Researcher: The target is a phosphoesterase from Actinomycetota.

Target sequence: MPDTGVGDLVIGLVADTHVGEFLDELPTWVLDALAGSDLILHAGDLSDGSVIPALEQIAPAVAVRGDHDLPGAPRLPARAIAAIGGRRIGLIHGKRRGTDALVVAAHAAAGRRIAWDAARVRAMARAFRGHRVDAVVFGHWHEAVSAHVRGVLVFSPGAVCPWGSLEGGRAPRAGAAGVADRVVRRYREQLGPDAMRPSVGRLVIDATGMRAEVLRAP

Starting binder sequence: MTRKERLEKIQKADKIIIKVYEDLLEYYPNLELVEATIVFDLPDLEDSLTVKFEDDDVEVFIEYLVEKNQIIIEIKDKDGELLEEKYIDLN

Modeller: All the structures and effects here come from computation, not experiment.

Researcher: In the binder's first helix, Arg3 rests against the target's Val6, Leu9 and Asp38, hydrogen-bonds to the backbone of Gly7 and Asp8, and forms a salt bridge with Asp38. Would R3E disrupt binding?

Modeller: Yes, predicted binding is badly disrupted. Glu3 only grazes the target's Leu9. Glutamate cannot donate those hydrogen bonds and probably repels the nearby aspartates, so Arg3 stays.

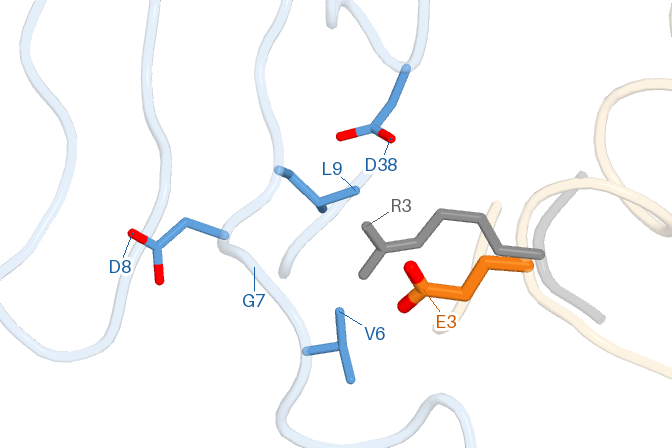
R3E beside the target's Val6, Gly7, Asp8, Leu9 and Asp38, with the old side chain gray, the new one orange and target residues blue. Throughout, dashed lines are the polar contacts of just the one model drawn; the discussion ignores those that don't recur across predictions.

Researcher: The binder's Ile38 and Phe40, in its first strand, pair with the target backbone at Ile81 and Ala83, and Phe40 leans on Ile84. Leu25 and Asp41 make only glancing contact. Which way does affinity move with L25Y, I38K, F40I and D41L?

Modeller: Sharply downward, in the prediction. The backbone pairing survives, but Ile40 no longer reaches the target's Ile84, and Lys38 lies against Val62. A charge on that greasy surface may be costly, though no edit can be singled out.

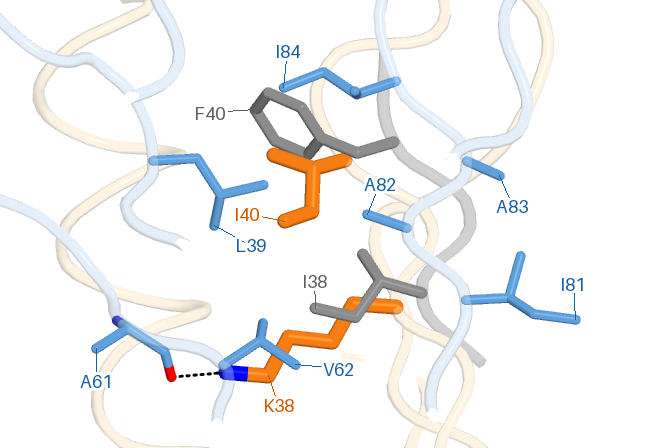
I38K and F40I near the target's Val62 and Ile81 through Ile84.

Researcher: The binder's Lys15 and Glu35 form salt bridges with the target's Glu56 and Arg79. Its Ala36 touches Pro77 and, with Ile38, pairs along the target strand. Are K15R, E35K, A36G and I38A harmful or helpful?

Modeller: Very harmful, by prediction, with no reliable binding pose. Lys35 could repel the target's Arg79, and glycine and alanine could loosen the binder's strand.

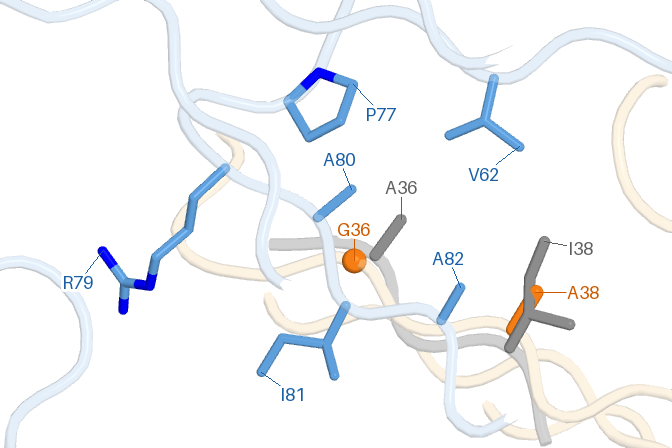
I38A and A36G, laid onto the earlier design's pose, near the target's Val62, Pro77 and Arg79 through Ala82.

Researcher: The binder's Ala36 sits against the target's Pro77 and shares backbone hydrogen bonds with Arg79 and Ile81. Is A36S bad news for binding?

Modeller: No, the predicted news is neutral. Ser36 keeps those contacts, probably because it is nearly as small. The binder's Ile18 and Glu22 also engage the target's Arg75, without clear benefit, so alanine stays.

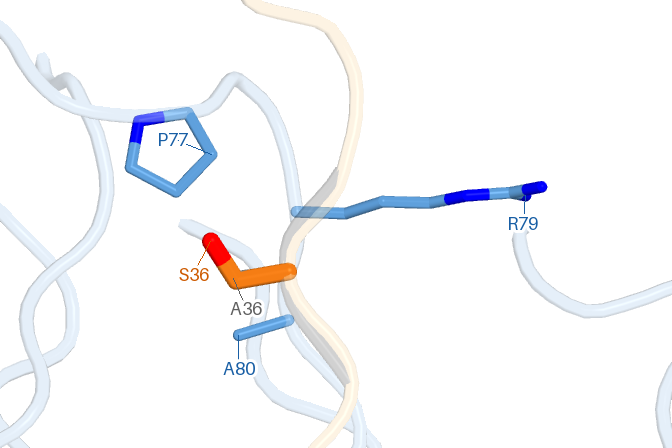
A36S beside the target's Pro77, Arg79 and Ala80.

Researcher: Glu22, on the binder's helix, just brushes the target's Arg75. Would E22R disrupt binding?

Modeller: Yes, modelled binding weakens, and the edit is dropped. Arg22 finds no lasting partner, and the binder's Leu33 and Leu42 lose contact with the target's Arg65 and Ile84, respectively. Repulsion from Arg75 is a plausible cause.

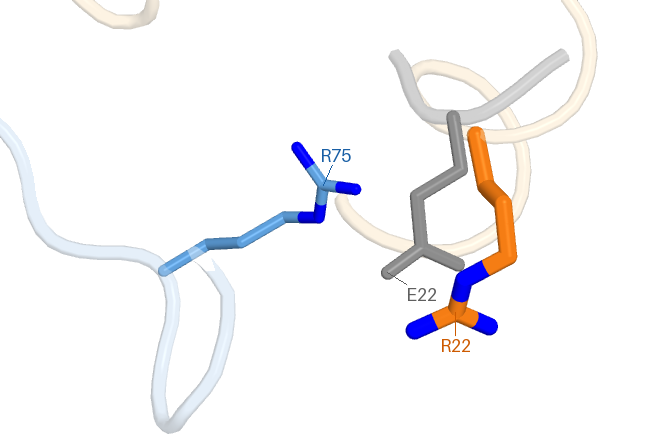
E22R near the target's Arg75.

Researcher: The binder's helix also sets Leu7 against the target's Pro60. Where does affinity go with L7K?

Modeller: Predicted affinity goes far down. Lys7 still touches Pro60 and adds a hydrogen bond to the target's Glu56 backbone. However, the binder's Gln11 loses its bond to Glu56, and Arg3 lets go of the target's Asp8 and Leu9. Replacing a hydrophobic side chain with a charge seems to unsettle its neighbours, so leucine stays.

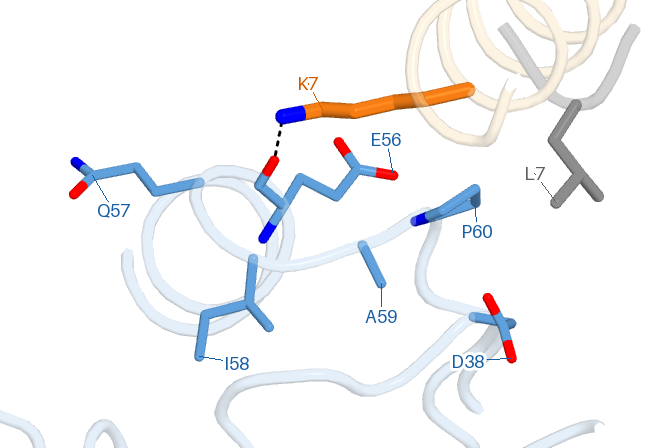
L7K near the target's Asp38 and Glu56 through Pro60.

Researcher: The binder's Ile18 skims the target's Arg75. Its Val34 and Ala36 pair with the target strand, and Glu35 bridges to Arg79. Do I18W, V34E, E35Q and A36D help or harm the complex?

Modeller: They are predicted to harm it severely, and no convincing pose emerges. Gln35 cannot make the salt bridge, and Asp36 would put a charge beside the target's Pro77. Either might contribute.

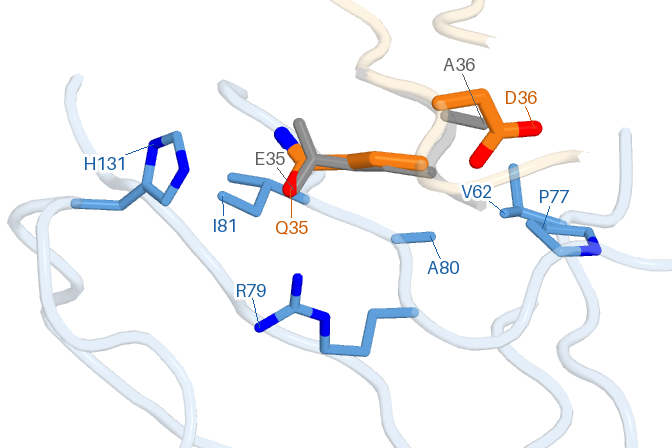
A36D and E35Q near the target's Pro77, Arg79, Ile81 and His131.

Researcher: The binder's Glu22 and Leu25 lie at the fringe of the target's Arg75, while its Ala36 and Ile38 hold the strand pairing. Are E22D, L25A, A36Y and I38V bad news?

Modeller: Yes, computed binding suffers, so they are dropped. Asp22 gains a salt bridge with the target's Arg75, Tyr36 reaches Ala80, and the pairing holds. But at either end of the strand, the binder's Leu33 and Leu42 lose contacts, which may offset those gains.

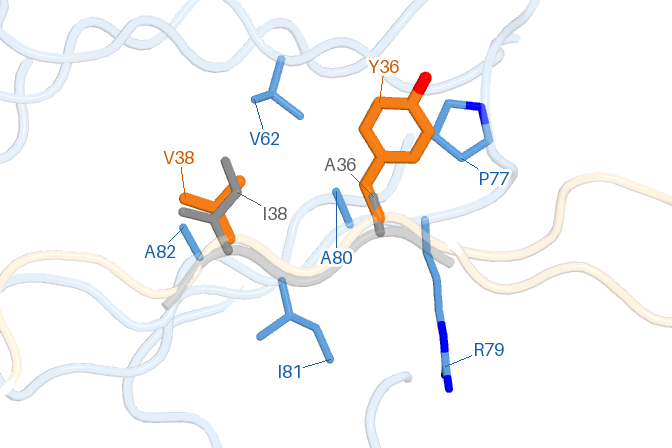
A36Y and I38V near the target's Val62, Pro77 and Arg79 through Ala82.

Researcher: The binder's Leu7 meets the target's Pro60, Glu35 meets Arg79, and Ile38 and Phe40 run along Ile81 to Ile84. Would L7M, E35D, I38W and F40R disrupt binding?

Modeller: Yes, heavily, according to the prediction, which finds no dependable pose. Bulky Trp38 and charged Arg40 may fit this nonpolar stretch poorly, but their effects cannot be separated from the others.

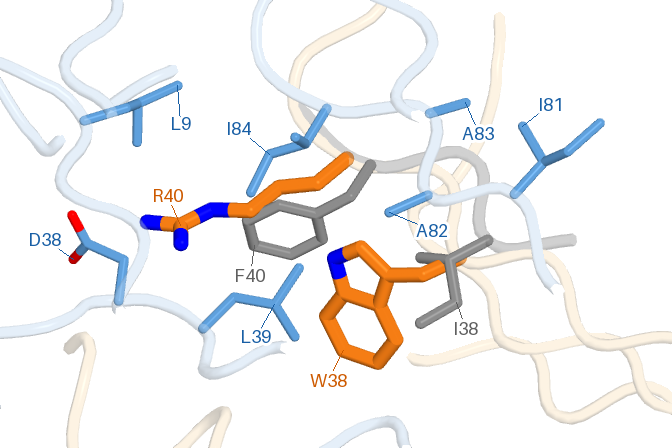
I38W and F40R near the target's Leu9, Leu39 and Ile81 through Ile84.

Researcher: The binder's Ile38 shares backbone hydrogen bonds with the target's Ile81 and Ala83. Which direction does affinity take with I38V alone?

Modeller: Downward, in the model. Val38 keeps the same bonds, so the contacts don't explain the loss. Perhaps isoleucine's extra carbon fills space better. The starting binder remains the best design so far.

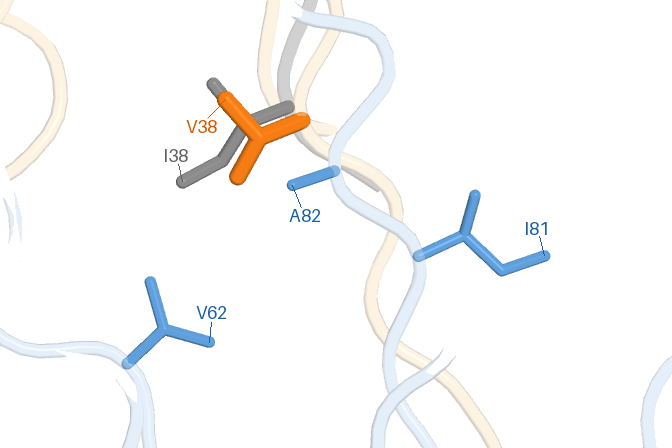
I38V beside the target's Val62, Ile81 and Ala82.

Researcher: Near the start of the binder's strand, Leu33 nestles against the target's Arg75, Leu76 and Pro77, and its backbone hydrogen-bonds to Arg65. Is L33P harmful or helpful?

Modeller: Helpful, by prediction, making this the best design so far. Pro33 keeps the packing but loses the Arg65 bond. The binder's Glu32 gains a salt bridge with the target's Arg75 and Ile38 settles onto Val62, while Gln11 loses its bond to Glu56 and Ala36 leaves Pro77. Proline's rigid ring may hold the strand's entrance in a suitable shape.

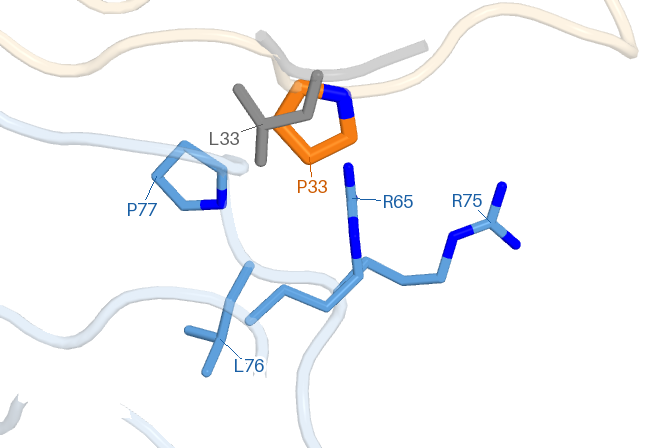
L33P beside the target's Arg65, Arg75, Leu76 and Pro77.

Researcher: With Pro33 in place, the binder's Val34 pairs with the target's Ala78 and Arg79, and Thr37 grazes Ile81. Its Phe40 pairs with Ala83 and Gly85 and touches Ile84, while Leu42, in the following loop, covers Ala83 through Gly86. Are V34D, T37I, F40V and L42Q bad news?

Modeller: No, good news: predicted binding rises, and all four enter the best design so far. Gln42 hydrogen-bonds to the target backbone at Gly86 and Arg87, Ile37 presses on Ile81, and Asp34 keeps its pairing. Val40 loses Gly85 but retains Ala83 and Ile84. The binder's Pro33 now bonds to the target's Arg65, though Arg3 loses its salt bridge. An amide suits exposed loop backbone and isoleucine suits a hydrophobic neighbour, but the credit belongs to the set.

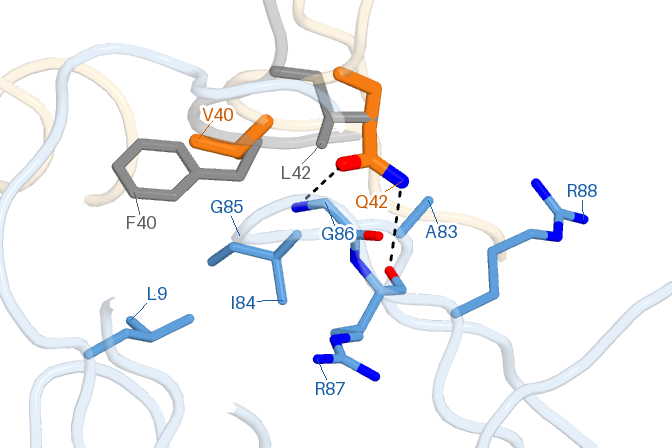
L42Q and F40V near the target's Leu9 and Ala83 through Arg88.

Researcher: The binder's Leu31 brushes the target's Arg75, Pro33 holds Arg65 and Arg75 through Pro77, Asp34 pairs with Ala78 and Arg79, and Val40 meets Ala83 and Ile84. Would L31F, P33N, D34S and V40T disrupt binding?

Modeller: Yes, predicted binding falls far below the best design so far, with no trustworthy pose. Asn33 and Thr40 put polar groups at two packing sites, which may weaken both ends of the strand.

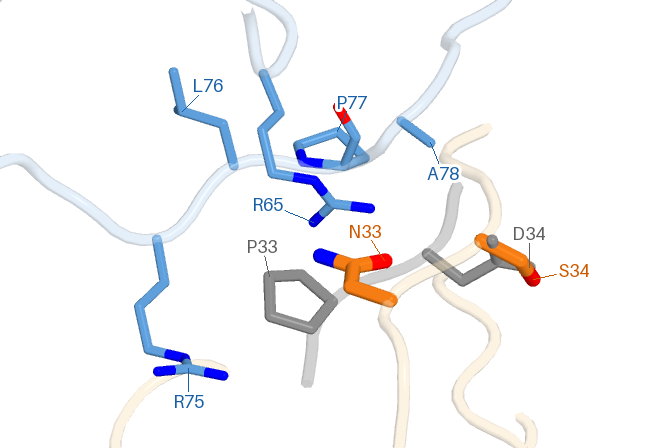
P33N and D34S near the target's Arg65 and Arg75 through Ala78.

Researcher: The binder's Ala36 and Ile38 pair along the target's Arg79 to Ala83, with Ile38 also on Val62. Its Ile37 touches Ile81, and Gln42 bonds to Gly86 and Arg87. How does affinity move with A36G, I37L, I38S and Q42Y?

Modeller: Steeply downward, as modelled, so none is kept. The binder's strand slips by two residues: Gly36 now pairs with the target's Ala78 and Arg79, Ser38 with Arg79 and Ile81, and Tyr42 with Ala83. Backbone bonds can form in either alignment, which suggests that side chains decide between them.

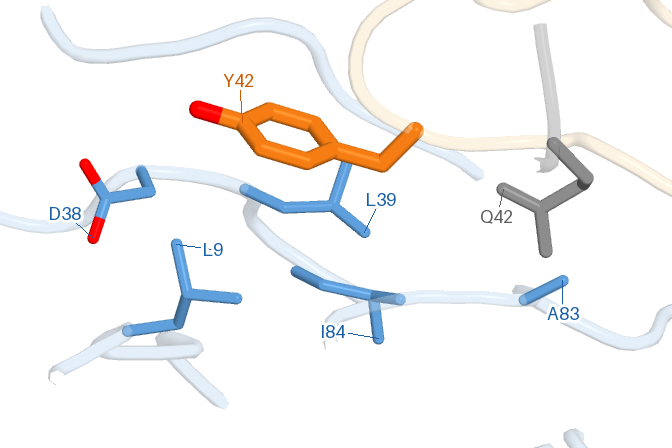
Q42Y, with the old binder laid onto the new pose, near the target's Leu9, Asp38, Leu39, Ala83 and Ile84.

Researcher: The binder's Asp34 meets the target's Ala78 and Arg79 through its backbone. Does D34Y hurt or help?

Modeller: Neither; the prediction is roughly neutral, and aspartate stays. Tyr34 keeps the pairing, and the binder's Glu35 adds a hydrogen bond to the target's His131. The side chain here probably matters little.

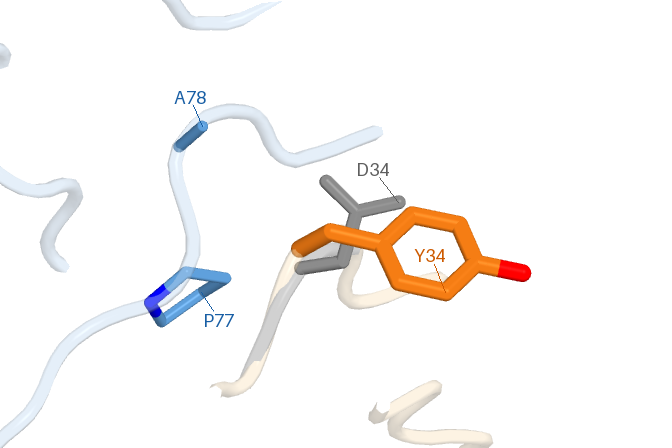
D34Y beside the target's Pro77 and Ala78.

Researcher: Which design is best overall?

Modeller: The one carrying L33P, V34D, T37I, F40V and L42Q. It has a confidently modelled interface and is predicted to bind far better than the starting binder.

Final sequence: MTRKERLEKIQKADKIIIKVYEDLLEYYPNLEPDEAIIVVDQPDLEDSLTVKFEDDDVEVFIEYLVEKNQIIIEIKDKDGELLEEKYIDLN

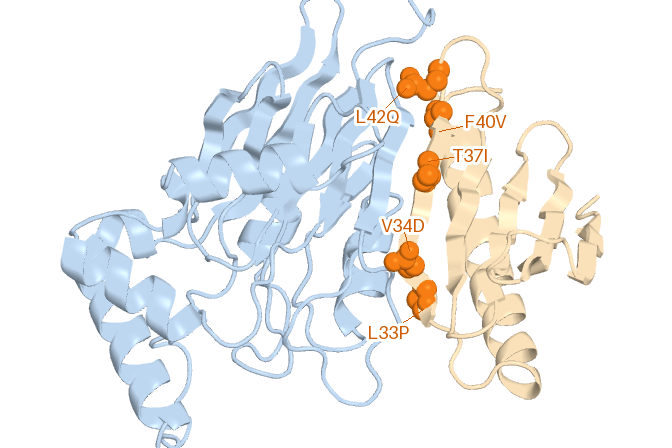
The whole final complex, with the target pale blue, the binder pale orange and side chains that differ from the start as orange spheres.

Researcher: What does this target want from a binder?

Modeller: The predictions favor a strand that pairs with the target's Ala78 through Ala83, using binder positions 34, 36, 38 and 40. Proline suits its entrance at 33, and 34 accepts quite different side chains. Alanine or serine fits at 36, and isoleucine is preferred even to valine at 38. Hydrophobic residues at 37 and 40 and glutamine at 42 are favored as part of a group.

Around the strand, the best design sets Glu32 and Glu35 against the target's Arg75 and Arg79, and Lys15 against Glu56. The binder's helix does best keeping Arg3 by the target's Gly7 and Asp8, and a hydrophobic residue at 7.

The predictions argue against glutamate at binder position 3, lysine at 7 and arginine at 22. Less certainly, since these came in combinations, they discourage glycine in the strand and charged or polar side chains at 38 and 40.